Scientist: The nanobody covers a mostly helical surface, rich in acidic side chains, on a DUF1311 domain-containing protein from Paracoccaceae.

The target sequence is: MRLAVLTAAVGLALSGAAAAQDIDFDIQPTLDCIEEAPRSDHRPICVGEAAQACVRRLRGAGPVDISLCMEQETRYWARRMETALDAMEEKAKAADEAFAKTEMAEKVPFELTEDLALMQTAWEDWREKRCAFEAMLHRGTPDASLAAAWCMVRRTGAQALFLERAVAQD

The starting nanobody is: QVQLQESGGGLVQPGGSLRLSCAASGDVGEIYRIGWYRQSPGKQRELVATINQYGNAIHVYSVKGRFTISRENAKNAWYLQMNSLKPEDTGVYYCHARRWFKQSSWGQGTQVTVSS

Folding the sequences together gives this model.
């Protein structure tokens, strides 16, 4: 009964059980890489350094543990991305209100708030399809789930950095 | 898996109101974005409104000021309040949920018909 419970717990552990709680994840390697980047458009290459450092600290790790390291950095970037998106929405609302008062508003019927929504939802759909495609390049092997998880880290971090740059523009 | 069930569609006259509901069941813990989409006959499904896990909502231009997306965390439910309905709002309305590390899910849709 204890062995059957442990097997069932391991089977359910992918949703954040003991393996996730044992992973020592530190975002600092990614942040250090970004701080050292010579230009802002080079910073996306740094995404994933912390996940890789997390993987190097694992012992006897299988694909599940490796994916959990990648999920930790993905969740970090997801928080930054959503914060930047919220800030961009507020900036876009103010910009649309100001533009609506100009004579150009009759000639340009587009809104920045709508373009933001369309861009972000299209990007989320693209990321899902892109990462599914990258996993399918490895179909039938353990590498499929790792490829998807790595894709999620890279794409989510790059989008977060892009949105932060958009917020910072005057 | 996440199962999404839309409700609240129907026939309404121009200028009327409807409130659509999307109830989620199953593995709901990782939902980070809900969207309402609509599909008019012969056209592709298009975004109407979206809301993230923190409650930040964005609406497309054609419905801004008329439609409001909202969430009720305690019930795993999301809503689309539709006011000042127009004939061009006619279509099948779908709820869509995005989850971290899982494929996104669609509801089966609810028909909205705005006709005089």
């Amino acid at each position: 009964m204890r062995l059957a419970v442990l097997t069932a717990a391991v089977g359910l552990a992918l949703s954040g059980a003991a393996a996730a709680q044992d992973i020592d994840f530190d975002i600092q390697p990614t942040l250090d890489c970004i701080e050292e980047a010579p230009r802002s458009d080079h910073r996306p290459i740094c995404v994933g350094e912390a996940a890789q450092a997390c993987v190097r600290r694992l012992r006897g790790a299988g694909p599940v543990d490796i994916s959990l390291c990648m999920e930790q950095e993905t969740r970090y970037w997801a928080r930054r991305m959503e914060t930047a998106l919220d800030a961009m929405e507020e900036k876009a609302k103010a910009a649309d209100e100001a533009f609506a008062k100009t004579e150009m508003a009759e000639k340009v019927p587009f809104e920045l708030t709508e373009d933001l929504a369309l861009m972000q939802t299209a990007w989320e759909d693209w990321r899902e399809k892109r990462c599914a495609f990258e996993a399918m390049l490895h179909r039938g092997t353990p590498d499929a789930s790792l490829a998807a998880a790595w894709c999620m880290v890279r794409r989510t971090g790059a989008q977060a950095l892009f949105l932060e740059r958009a917020v910072a523009q005057d | 898996q996440v199962q999404l069930q839309e409700s609240g569609g129907g026939l309404v006259q121009p200028g009327g109101s409807l409130r659509l509901s999307c109830a989620a069941s199953g593995d709901v813990g990782e939902i980070y974005r809900i969207g309402w989409y609509r599909q008019s006959p012969g056209k592709q499904r298009e975004l109407v409104a979206t809301i993230n896990q923190y409650g930040n909502a964005i609406h497309v231009y054609s419905v801004k000021g008329r439609f409001t997306i909202s969430r009720e965390n305690a019930k795993n439910a999301w809503y689309l309040q539709m006011n000042s309905l127009k004939p061009e709002d006619t279509g099948v309305y779908y709820c869509h949920a995005r989850r971290w590390f899982k494929q996104s899910s669609w509801g089966q849709g609810t028909q909205v018909t705005v006709s005089s």

Colleague: Every structure and binding effect here is a model's prediction, not a measurement. Numbering runs sequentially along each chain, without an antibody scheme. Each candidate mutates the current lead, initially the starting nanobody.

Scientist: What does Gln103Pro + Ser104Gly do in CDR3?

Colleague: It brings a large predicted loss. In the lead, Gln103 grazes target Glu128, while Ser104 hydrogen-bonds to it through backbone and side chain. The candidate has no reliable placement, perhaps because proline restricts the loop while glycine removes the hydroxyl.

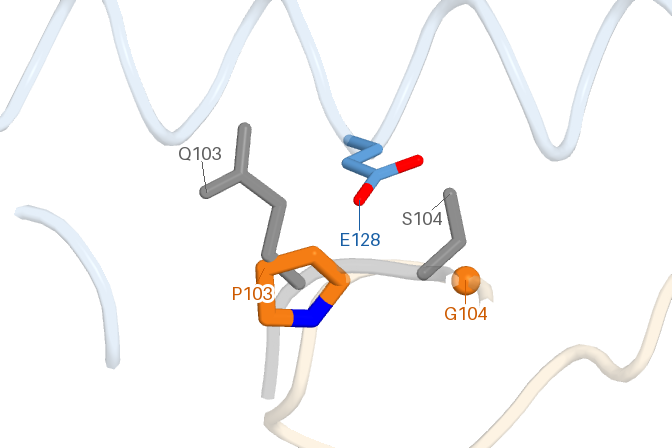
Gln103Pro + Ser104Gly near target Glu128, with old side chains gray, new ones orange and target residues blue. Throughout, dashed lines are the polar contacts of just the one model drawn; the description keeps to bonds found in a majority of the models.

Scientist: And Trp100Tyr + Phe101Ser, in the same loop?

Colleague: That is predicted to be very damaging. Trp100 rests against target Ala78 and Met152, and Phe101 against target Glu71, Thr74 and Arg75. Both side chains shrink, but without a dependable new pose, neither can be singled out.

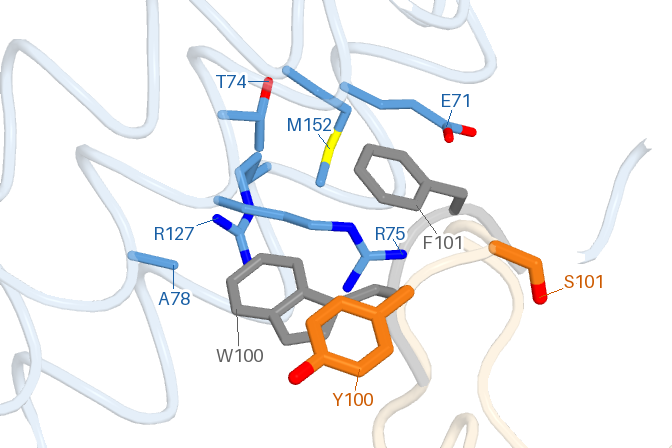
Trp100Tyr + Phe101Ser overlaid on the earlier pose, near target Arg75, Ala78 and Met152.

Scientist: What about Asn52Asp + Phe101Gly?

Colleague: It is far less likely to bind, by the model. CDR2's Asn52 hydrogen-bonds to target Glu82, which aspartate could repel, and glycine removes Phe101's packing ring. The new contacts are uncertain.

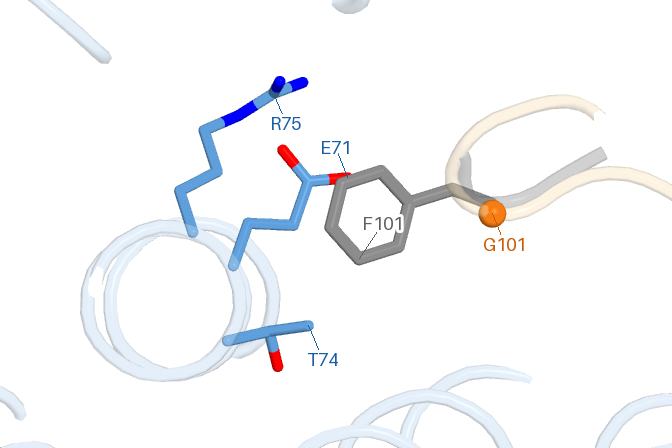
Phe101Gly overlaid on the earlier pose, near target Glu71, Thr74 and Arg75.

Scientist: How does Arg98Tyr + Lys102Arg fare?

Colleague: The predicted effect is strongly negative, with no trustworthy pose. CDR3's Arg98 forms salt bridges with target Glu124, Asp125 and Glu128, which neutral tyrosine cannot replace. Lys102 only brushes target Glu128 and its replacement stays positive, so I suspect mainly position 98.

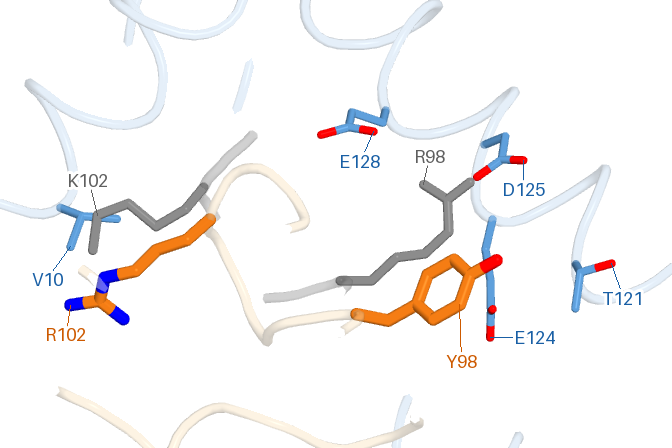
Arg98Tyr + Lys102Arg near target Glu124, Asp125 and Glu128.

Scientist: And Tyr54Glu + Ala57Ser in CDR2?

Colleague: A predicted loss. Tyr54 lies against target Glu82, while Ala57 scarcely reaches target Glu89. The new arrangement is unclear, but putting glutamate beside glutamate plausibly causes repulsion.

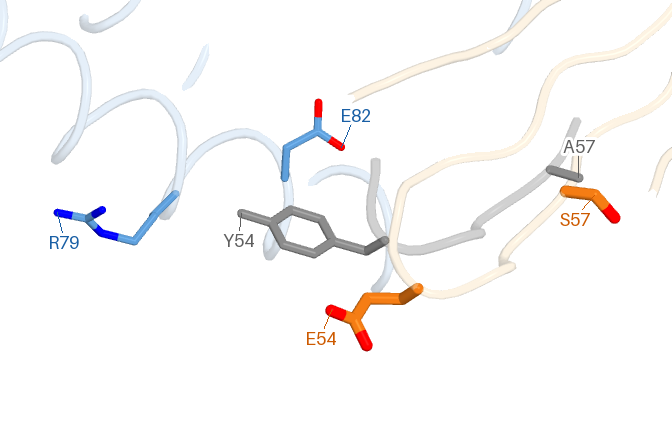
Tyr54Glu + Ala57Ser near target Arg79 and Glu82.

Scientist: What follows from Tyr32Phe + Trp100Tyr?

Colleague: A large predicted loss, with no settled placement. In CDR1, phenylalanine lacks the hydroxyl for Tyr32's hydrogen bond to target Arg127. At 100, tyrosine may cover target Ala78 and Met152 less well than tryptophan.

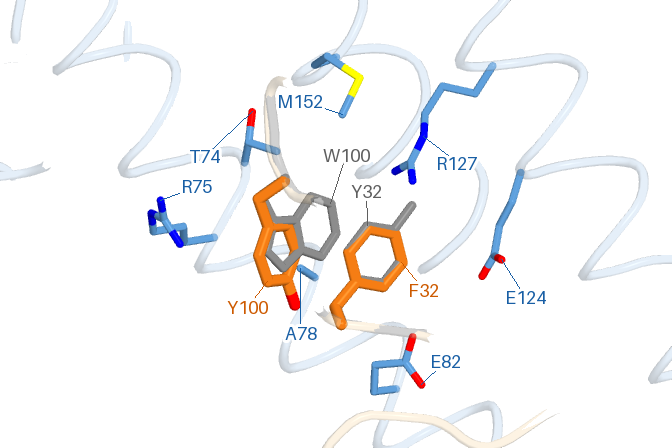
Tyr32Phe + Trp100Tyr overlaid on the earlier pose, near target Ala78, Arg127 and Met152.

Scientist: What about Gln53Arg + Phe101Ser?

Colleague: This is predicted to be highly advantageous and becomes the current lead. CDR2's Gln53 has no consistent partner, whereas arginine forms a salt bridge with target Asp86. Ser101 still touches target Glu71 and Arg75 but gives up Thr74.

The whole pose also shifts. Binder Arg33 leaves target Glu124 and adds salt bridges to Asp86 and Glu89, while binder Tyr32 trades its bond to target Arg127 for packing against Glu82. Extra positive charge plausibly suits this acidic surface, and the smaller serine may permit the shift, but their contributions cannot be separated. Phe101Ser also appears in a losing pair, so context matters.

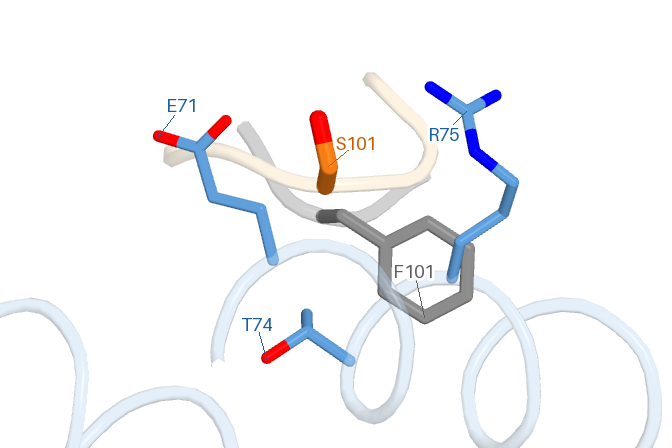
Phe101Ser near target Glu71, Thr74 and Arg75, with the old binder overlaid on the new pose.

Scientist: How does Glu30Asp + Arg33Ser do in CDR1?

Colleague: Binding becomes much less likely, by the model, and no convincing pose emerges. Serine cannot reproduce Arg33's salt bridges to target Glu82, Asp86 and Glu89. Aspartate keeps Glu30's charge but may be too short to bridge to target Arg75.

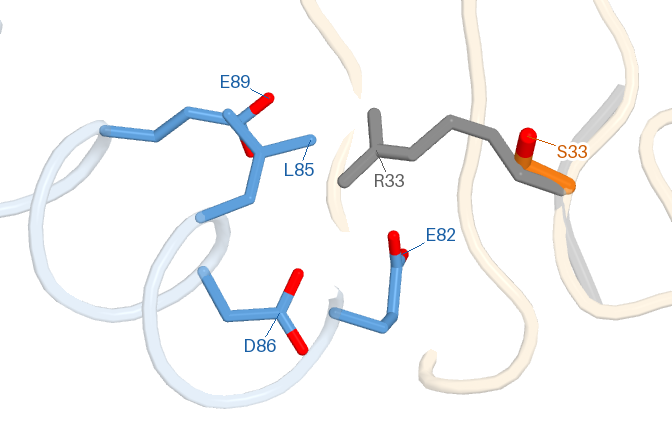
Arg33Ser overlaid on the earlier pose, near target Glu82, Asp86 and Glu89.

Scientist: And Asn56Ser + Arg98Val?

Colleague: The pair is predicted to be severely damaging. In this lead, CDR2's Asn56 only skims target Glu90, and Arg98 lightly touches target Leu85, Gln120, Thr121 and Glu124. Those contacts do not explain why the pose becomes unreliable, though losing positive charge may matter.

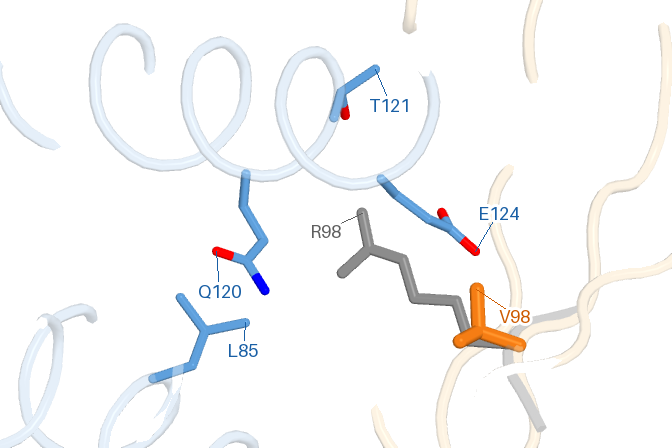
Arg98Val overlaid on the earlier pose, near target Leu85, Gln120, Thr121 and Glu124.

Scientist: What does Trp100Leu + Gln103Tyr give?

Colleague: A large predicted loss. Leucine keeps Trp100's contacts with target Arg75, Ala78 and Arg79 but misses Glu82. Tyrosine retains Gln103's packing against target Glu128 and Met152 and adds Cys131. Elsewhere some packing grows, but binder His96 and Ser104 lose hydrogen bonds to target Glu124. The added contacts apparently do not compensate.

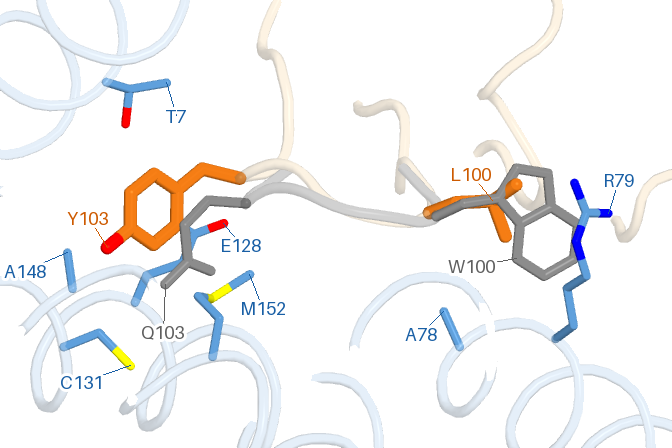
Trp100Leu + Gln103Tyr near target Ala78, Arg79, Glu128, Cys131 and Met152.

Scientist: What about Glu30Lys + His96Met?

Colleague: Its predicted effect is sharply negative, leaving the placement uncertain. Lysine puts a positive charge where Glu30 pairs with target Arg75, probably causing repulsion. In CDR3, methionine cannot donate His96's hydrogen bond to target Glu124.

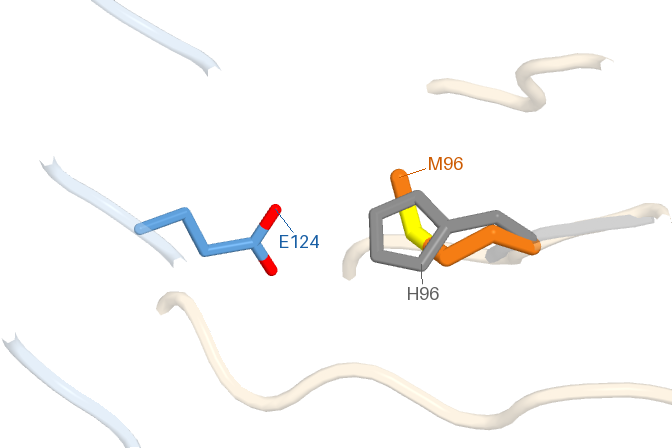
His96Met overlaid on the earlier pose, near target Glu124.

Scientist: And Ile58Leu + Gln103Pro?

Colleague: This candidate is less likely to bind, by the model. At CDR2 position 58, leucine keeps target Thr113 but exchanges Glu89 for Ala117. Pro103 keeps target Met152 and loses Glu128. Either altered fit could be responsible.

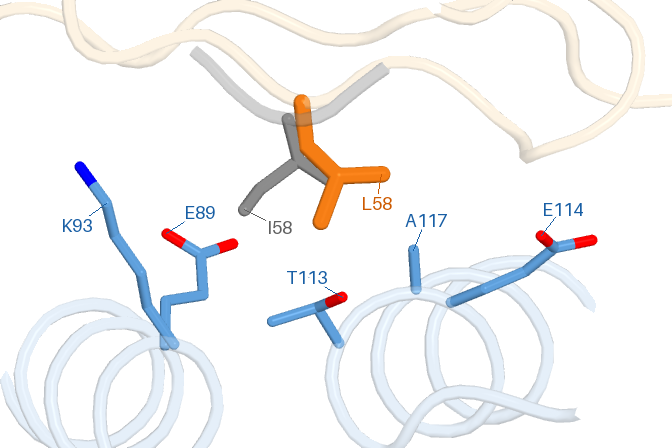
Ile58Leu near target Glu89, Thr113 and Ala117.

Scientist: How does Trp100Phe + Lys102His fare?

Colleague: It suffers a large predicted loss. Of Trp100's target partners, the smaller ring retains only Arg79. Histidine gives up Lys102's salt bridge with target Glu71 and lies against Met152 instead. Despite some new contacts elsewhere, binder His96, Ser101 and Gln103 also lose interactions, suggesting that CDR3 sits less snugly.

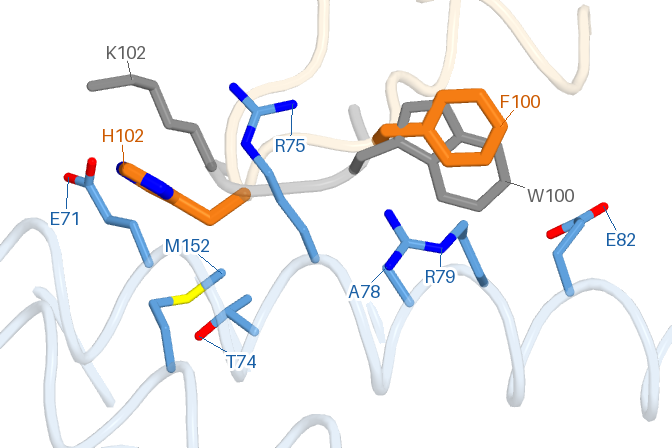
Trp100Phe + Lys102His near target Glu71, Arg75, Arg79 and Met152.

Scientist: What about Ile58Val + Gln103Ala?

Colleague: That is predicted to be damaging. Valine preserves Ile58's contacts with target Glu89 and Thr113, whereas alanine loses target Glu128 and hardly reaches Met152. Shortening residue 103 seems the likelier cause.

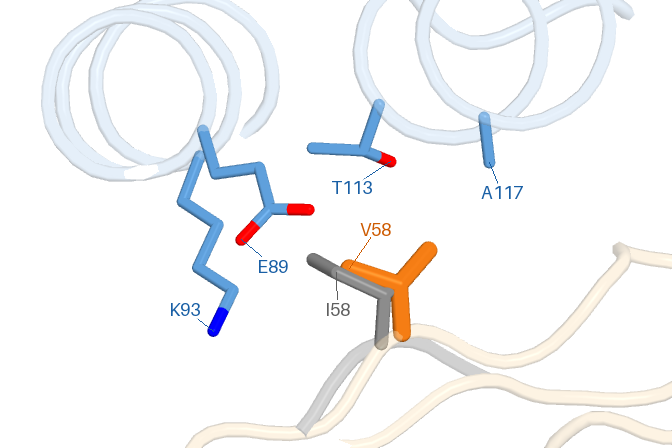
Ile58Val near target Glu89, Lys93, Thr113 and Ala117.

Scientist: And Asn56Ser + Ser104Gly?

Colleague: It gives a predicted gain and becomes the current lead. Where Asn56 merely grazes target Glu90, serine hydrogen-bonds to both Glu90 and Lys93, fitting a hydroxyl's ability to donate and accept. That may outweigh the hydrogen bonds to target Glu124 lost at binder positions 104 and 96. Each mutation also occurs in a losing pair, so neither guarantees improvement.

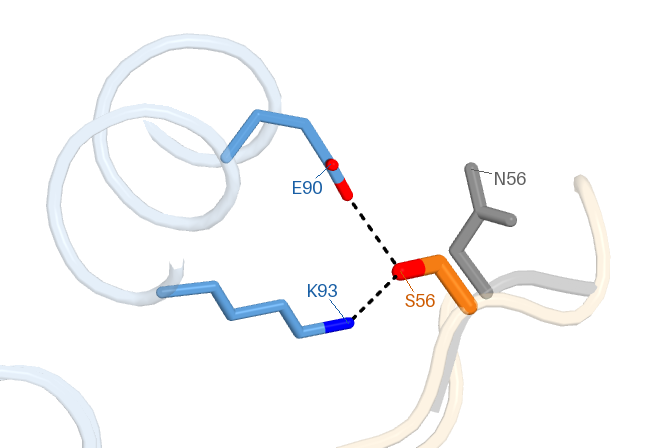
Asn56Ser near target Glu90 and Lys93.

Scientist: Which design comes out best overall?

Colleague: The one carrying Gln53Arg + Asn56Ser + Phe101Ser + Ser104Gly. By the model, it is far more likely to bind than the start, with a confidently predicted interface.

Its sequence is: QVQLQESGGGLVQPGGSLRLSCAASGDVGEIYRIGWYRQSPGKQRELVATINRYGSAIHVYSVKGRFTISRENAKNAWYLQMNSLKPEDTGVYYCHARRWSKQGSWGQGTQVTVSS

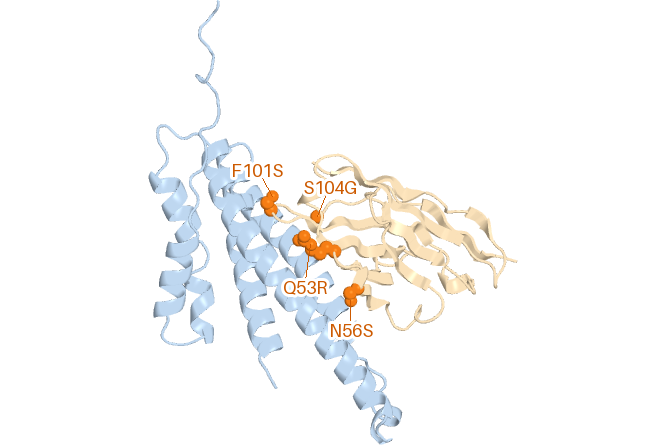
The final complex, with target pale blue, binder pale orange and side chains differing from the start as orange spheres.

Scientist: So what does this target want from a binder?

Colleague: The predictions favor positive side chains facing its acids: binder Arg33 against target Glu82, Asp86 and Glu89, Arg98 against target Glu124, Lys102 against target Glu71, and framework Lys64 against target Glu111. Binder Arg53 accompanies the largest predicted gain, although its salt bridge is not among the final contacts. The charges reverse at target Arg75, which pairs with binder Glu30.

On the binder, they also favor a broad tryptophan at 100, glutamine's reach at 103, isoleucine packing at 58, and small hydrogen-bonding residues at 52 and 56. Positions 101 and 104 can be small. Since every mutation comes paired, individual preferences remain inferences, but the predictions argue against adding acids near target Glu82, removing binder Arg33 or Arg98, shrinking Trp100, or putting proline at 103.